The target is a GFA family protein from Gammaproteobacteria.

Target sequence: MATSLVATCTCGGFRFESEREPIFQLTCHCLHCRQVSQAPSTNFAFFKLAESEVKGKTVVHSFTTDSGTKTIRETCATCGEMLLDRTEGFPQIIGVVADRIQPPYEFQARCHVWVASKCNEVAVPEGVKMFAGNMH

Starting nanobody, numbered sequentially along the chain: QVQLVESGGGLVQAGDSLRLSCAASGRTFDIIAMGWFRQAPGKERERVASILVEDDDTDYADSVKGRFTISRDNAKRTLYLQMNTLKPEDTAVYYCAAADTPDYEYWGQGTQVTVSS

Computed backbone of the complex, before any changes:
């Protein structure tokens, strides 16, 4: 069955595969994402970890959200591209930078998070749910 | 938007069992995960267990594996924590939490569990 979604970094040193479609998709505007990705926002697709395979070496970056939970972002150890998001609060999921996922996958954000730190020039589409941080 | 109310805490002896409940109300249809957290005096709040709404996939902190069970009843909008073989180190305020993003935005006010030796 053609059920695999595949994501890779530009250099090929990292590969993610999932047997199933993402369970949740969002756009993150936090300062950490902006600094690491060198972009105004980052798109994430979240998958069941148990149905996913991750290969390649990464560098870990961690921070604590306002809710007190720990978020872990991983970049490719070779090329530095941001690849993964993991959360301490429910570790059974894994987030993947959606821009890394190969076609025919199409990203559609369910919500935008951390809009309090959003670049002024970036627009959030009308009707899309927004969160100032992970708080309301 | 989402309100969470814990109940079922109390004073018990080591080795006893206790079942916590968390009633959820409000706009709960967007919730993707729920969890139990606890905070002992002078310590950081820690995750105890989490459950995904989609398929009830569970995960536990190492300190409670095999003793605690998280579950939920979607029809009653209720999250449970069954705590067996309680130890004095389980003494804490227990919080119910819910997430509609990959972070917990909604929290109850907590229920005290005290385990005497």
């Amino acid at each position: 069955m053609a059920t695999s979604l595949v994501a890779t970094c530009t250099c090929g040193g990292f590969r993610f595969e999932s047997e199933r479609e993402p369970i949740f998709q969002l756009t993150c505007h936090c300062l950490h994402c902006r600094q690491v990705s060198q972009a105004p926002s980052t798109n994430f697709a979240f998958f069941k970890l148990a149905e996913s395979e991750v290969k390649g070496k990464t560098v870990v970056h961690s921070f604590t959200t306002d809710s007190g939970t720990k978020t872990i972002r991983e970049t490719c150890a070779t090329c530095g591209e941001m690849l993964l998001d993991r959360t301490e609060g429910f570790p059974q999921i894994i987030g993947v930078v959606a821009d890394r996922i190969q076609p025919p996958y199409e990203f559609q954000a369910r919500c935008h998070v951390w809009v309090a730190s959003k670049c002024n020039e970036v627009a959030v589409p009308e009707g899309v749910k927004m969160f100032a941080g992970n708080m309301h | 938007q989402v309100q969470l109310v814990e109940s079922g805490g109390g004073l018990v002896q080591a080795g006893d069992s206790l079942r916590l409940s968390c009633a959820a109300s409000g706009r709960t249809f967007d919730i993707i995960a729920m969890g139990w957290f606890r905070q002992a005096p002078g310590k950081e709040r820690e995750r105890v267990a989490s459950i995904l709404v989609e398929d009830d996939d569970t995960d536990y902190a190492d300190s409670v594996k095999g003793r605690f069970t998280i579950s939920r009843d979607n029809a009653k909008r209720t999250l449970y924590l069954q705590m067996n073989t309680l130890k004095p180190e389980d003494t804490a305020v227990y919080y119910c939490a819910a997430a509609d993003t990959p972070d917990y935005e909604y929290w109850g006010q907590g229920t005290q569990v005290t385990v005497s030796s």

All structures and binding effects here are model predictions, not experimental findings.

## Round 1: Tyr104

For Y104S, predicted binding to the target is lower. In the binder's CDR3, Tyr104 lies against the target's Gly89 and Phe90 and hydrogen-bonds to the Gly89 backbone. Serine instead meets target Asn134 and Met135, and the binder shifts, suggesting that the ring helps hold it in place. The starting design remains the reference.

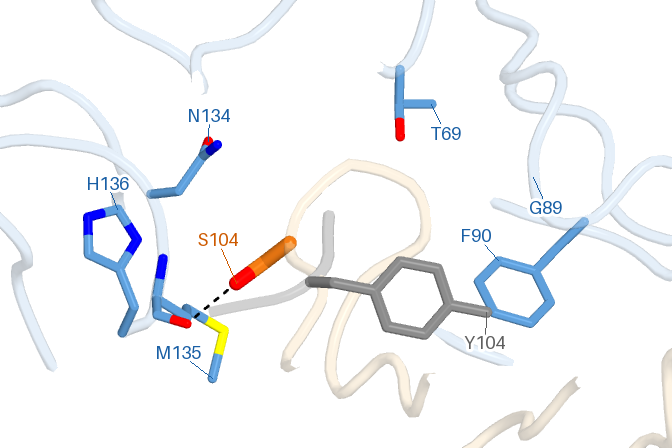
Y104S near target Gly89, Phe90, Asn134 and Met135, with the old side chain gray, the new one orange and target residues blue. Dashes in these pictures mark polar contacts in a single prediction; the text follows the consensus of the predictions, so the two can differ.

## Round 2: Ile32, Thr101 and Asp103

The I32A/T101I/D103Q combination severely compromises predicted affinity. In CDR1, alanine gives up Ile32's contacts with target Phe24 and Phe90. In CDR3, Ile101 trades target Val113 for Phe24 and Cys111, while Gln103 loses the aspartate's hydrogen bonds to target Thr65, Ser67, Thr69 and Asn134. That lost network looks costly, but no single swap can be blamed.

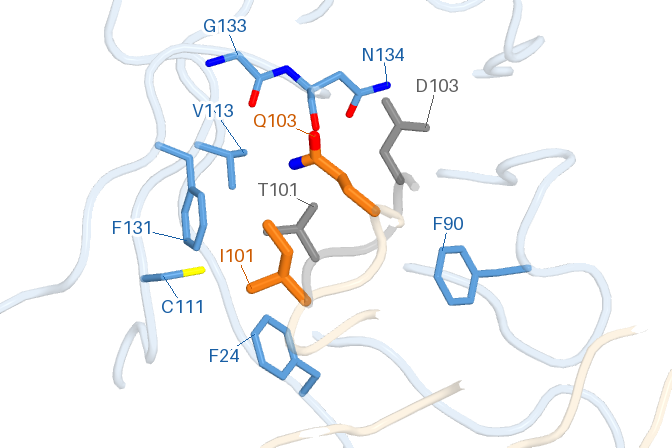
D103Q and T101I with target Phe24, Cys111, Val113, Phe131 and Asn134.

## Round 3: Pro102

Our calculations indicate that P102F disfavors complex formation. Pro102 in CDR3 sits among the target's Phe24, Leu26, Phe46 and Phe90. Phenylalanine leaves Leu26 and reaches Ile23 and Ile93, but the binder's Ser50 and Asp57 lose some packing. The ring may be too bulky, even for such hydrophobic surroundings.

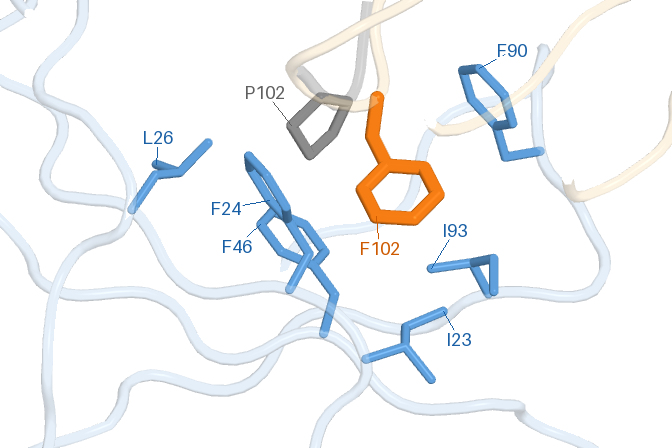
P102F among target Ile23, Phe24, Leu26, Phe46, Phe90 and Ile93.

## Round 4: Glu105

With E105Q, the binder's predicted affinity rises. This CDR3 position still touches target Asn134 and hydrogen-bonds to the Met135 backbone, though it no longer packs against Met135. The contacts do not explain the gain; shedding a charge that has no salt-bridge partner may help. This design becomes the reference.

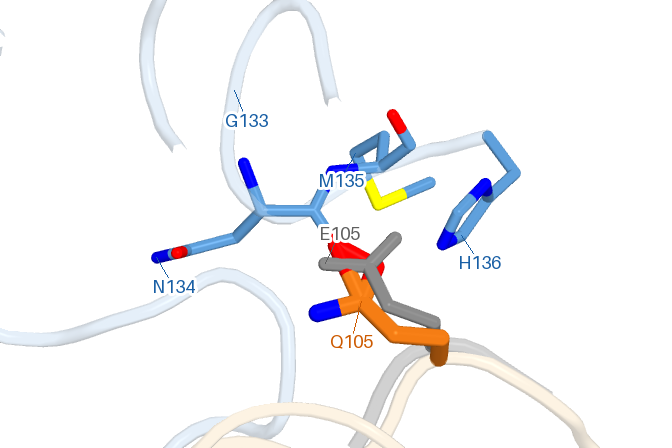
E105Q beside target Asn134 and Met135.

## Round 5: Ile32

Carrying I32V, the binder is predicted to bind about as readily as before. Valine, one carbon shorter, stays on target Phe24 but no longer reaches Phe90, so that second contact seems dispensable. The reference is unchanged.

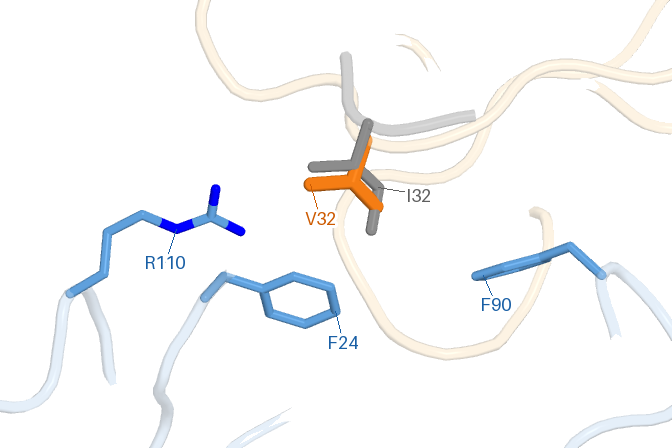
I32V beside target Phe24 and Phe90.

## Round 6: Asp100

The predicted effect of D100E on binding is positive. In the reference, Asp100 of CDR3 only rests against target Phe131. Glutamate keeps that contact and forms a salt bridge with target Lys129, probably because its extra methylene brings the charge within easier reach. D100E joins E105Q in the reference.

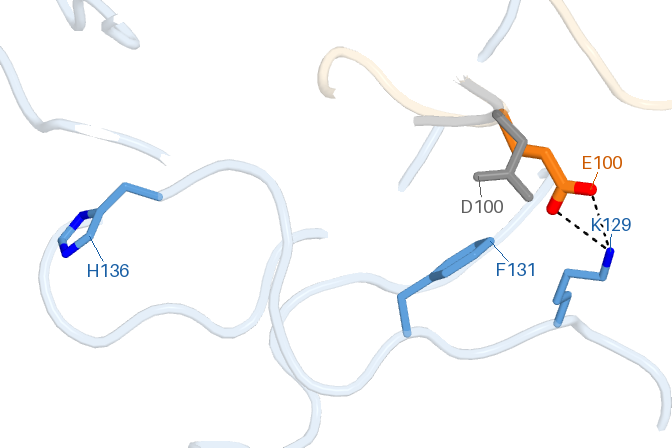
D100E with target Lys129 and Phe131.

## Round 7: Thr101

For T101A, predicted binding is steady. Threonine touches the target's Val113 and Phe131, whereas alanine retains only Phe131. Neither the hydroxyl nor the Val113 contact appears essential. The reference keeps threonine.

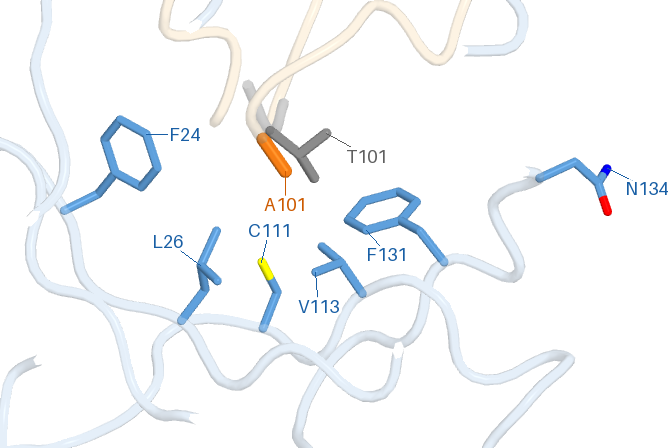
T101A near target Val113 and Phe131.

## Round 8: Thr101 again

The T101V swap spares predicted affinity. Valine has threonine's shape with a methyl in place of the hydroxyl, and it adds target Asn134 to the Val113 and Phe131 contacts. The position seems to accept small side chains, polar or not. Threonine again stays.

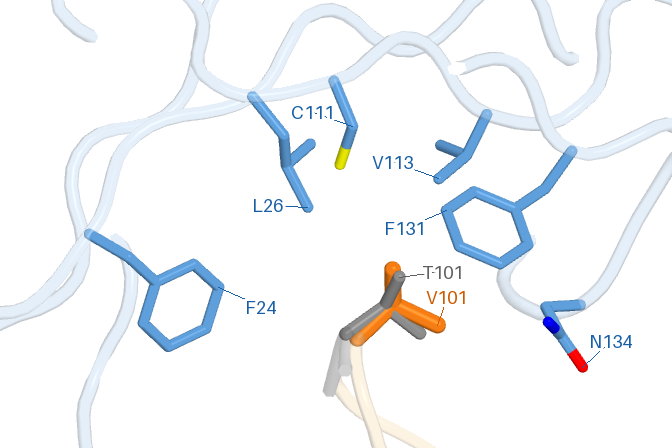
T101V with target Val113, Phe131 and Asn134.

## Round 9: Ser50

Our calculations indicate that S50F strongly disfavors complex formation. Ser50 in CDR2 nestles against target Phe90 and hydrogen-bonds to Gln92. Phenylalanine still touches Phe90 but loses the bonding, and the binder's Leu52 and Asp57 also lose interactions with Gln92. A large side chain probably crowds this snug spot.

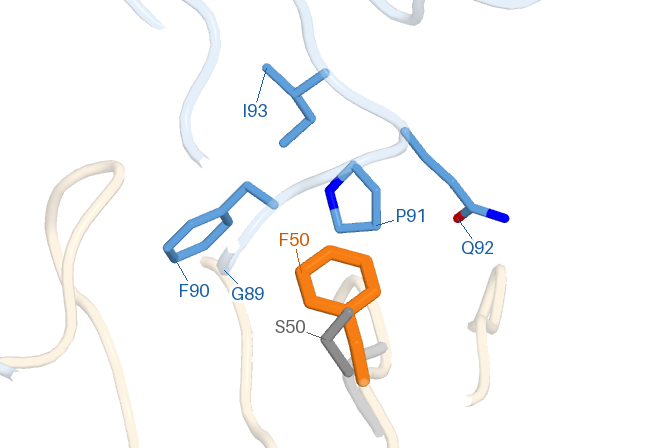
S50F beside target Phe90 and Gln92.

## Round 10: Ile32, Asp59 and Gln105

When I32L/D59G/Q105M modifies the binder, its predicted affinity falls sharply. Leu32 holds target Phe24 but not Phe90. Glycine removes the side chain with which Asp59 leans on target Pro91 and Gln92, and position 105, by now on target Phe131, moves to Phe90 as methionine. The whole binder shifts, and the swaps' separate effects are unknown.

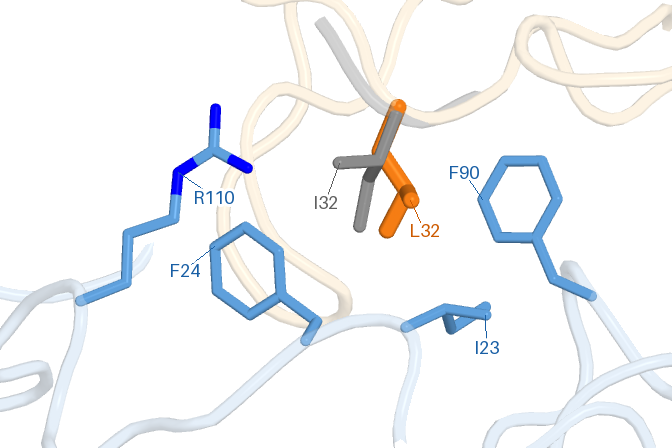
I32L near target Phe24 and Phe90.

## Round 11: Ser50 again

With S50R, the binder is expected to bind far less readily. Arginine contacts target Phe90 and Gln92 without serine's hydrogen bonds, and the binder's framework loses Phe37's contact with target Thr69 and Arg47's bond to the Glu88 backbone. A flexible, charged side chain fares poorly just as a ring does, which points to size.

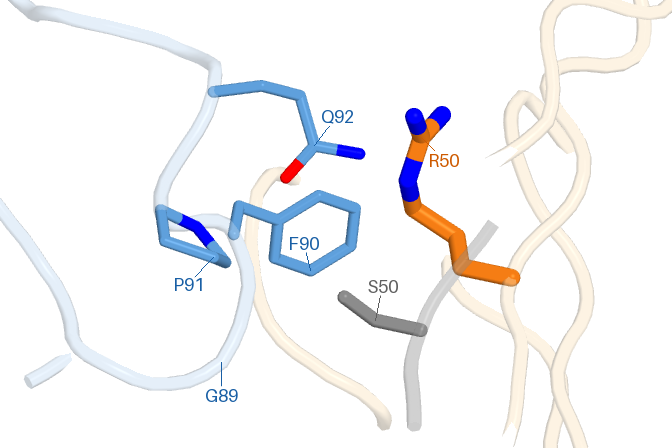
S50R beside target Phe90 and Gln92.

## Round 12: Tyr104 again

The predicted effect of Y104H on binding is strongly negative. Histidine abandons tyrosine's place against target Ser67, Gly89 and Phe90 for Phe131 and Asn134, and the binder shifts. Like serine, this smaller, more polar ring loses the Gly89 backbone bond, so aromatic character alone seems insufficient.

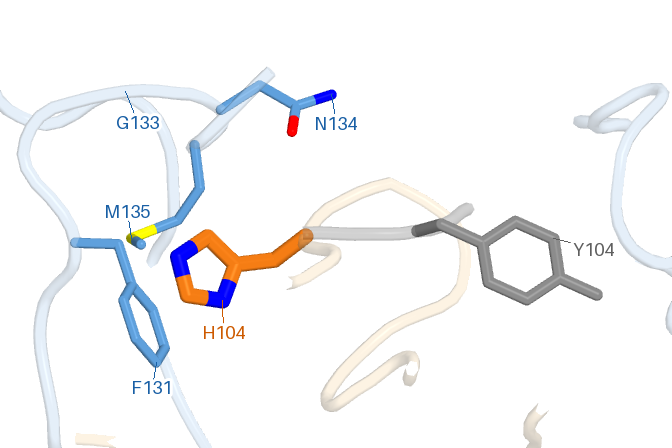
Y104H near target Phe131 and Asn134, with the old binder laid onto the new pose.

## Round 13: Glu54

For E54L, predicted binding is essentially unchanged. In the reference, Glu54 of CDR2 forms a salt bridge with target Arg20 and touches Ile23. Leucine keeps only the Ile23 contact, suggesting that this charge pair contributes little. The swap is not carried forward.

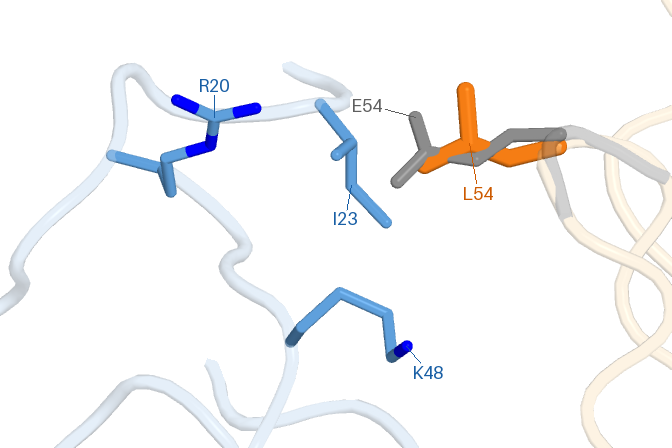
E54L with target Arg20 and Ile23.

## Round 14: Ser50, Asp59 and Tyr104

The S50H/D59G/Y104Q combination greatly compromises predicted affinity. His50 retains some hydrogen bonding to target Gln92, Gly59 only grazes that residue, and Gln104 leaves target Gly89 and Phe90 for Val113, Gly133 and Asn134. The binder shifts, as with every other Tyr104 replacement, though these swaps cannot be judged separately.

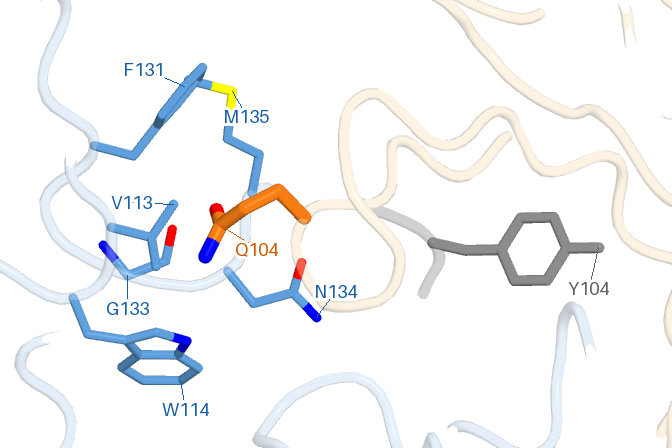
Y104Q near target Val113, Gly133 and Asn134, with the old binder laid onto the new pose.

## Round 15: Ile32, Glu54 and Pro102

Our calculations indicate that I32V/E54I/P102N favors complex formation. Val32 touches target Phe24, while Ile54 gives up Arg20 and Ile23 and finds no lasting partner. Asn102 leaves target Phe24 and Leu26 and loses a hydrogen bond to Thr87, but still packs against Phe46 and Thr87 and gains a bond to Asp85. Since I32V and the similar E54L are each neutral alone, that new bond is a plausible contributor, but P102N is never tested by itself. All three swaps are kept.

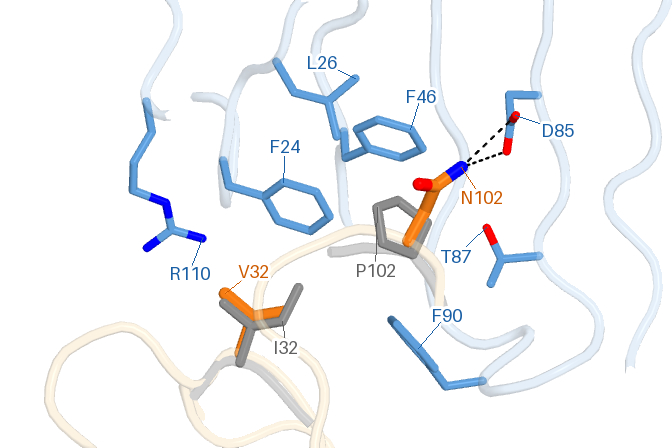
P102N and I32V with target Phe24, Phe46, Asp85 and Thr87.

## What the target wants

The best design carries I32V/E54I/D100E/P102N/E105Q and is predicted to bind far better than the start, with a confidently modelled interface.

Final sequence: QVQLVESGGGLVQAGDSLRLSCAASGRTFDIVAMGWFRQAPGKERERVASILVIDDDTDYADSVKGRFTISRDNAKRTLYLQMNTLKPEDTAVYYCAAAETNDYQYWGQGTQVTVSS

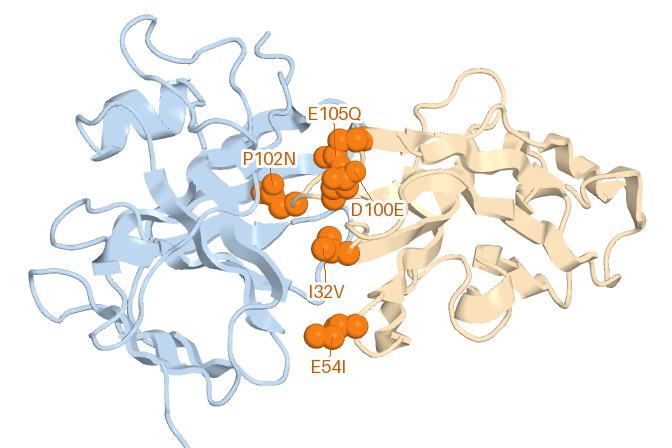
The final complex, with the target pale blue, the binder pale orange and side chains that differ from the start as orange spheres.

The predictions favor a close fit around the target's Gly89 to Gln92 loop, with tyrosine at binder position 104 and a small, hydrogen-bonding serine at 50. They favor glutamate at 100 to reach target Lys129 and neutral glutamine at 105. Asparagine at 102, facing target Asp85, belongs to the best combination.

Binder positions 32, 54 and 101 look more tolerant: isoleucine or valine serves at 32, charge is optional at 54, and small residues suffice at 101. Asp59 and Asp103 seem worth retaining, although they are only changed alongside other residues. The binder's Asp55 and Asp57 pair with target Lys48 but remain untested.

The predictions disfavor bulk at 50, phenylalanine at 102 and smaller replacements for Tyr104.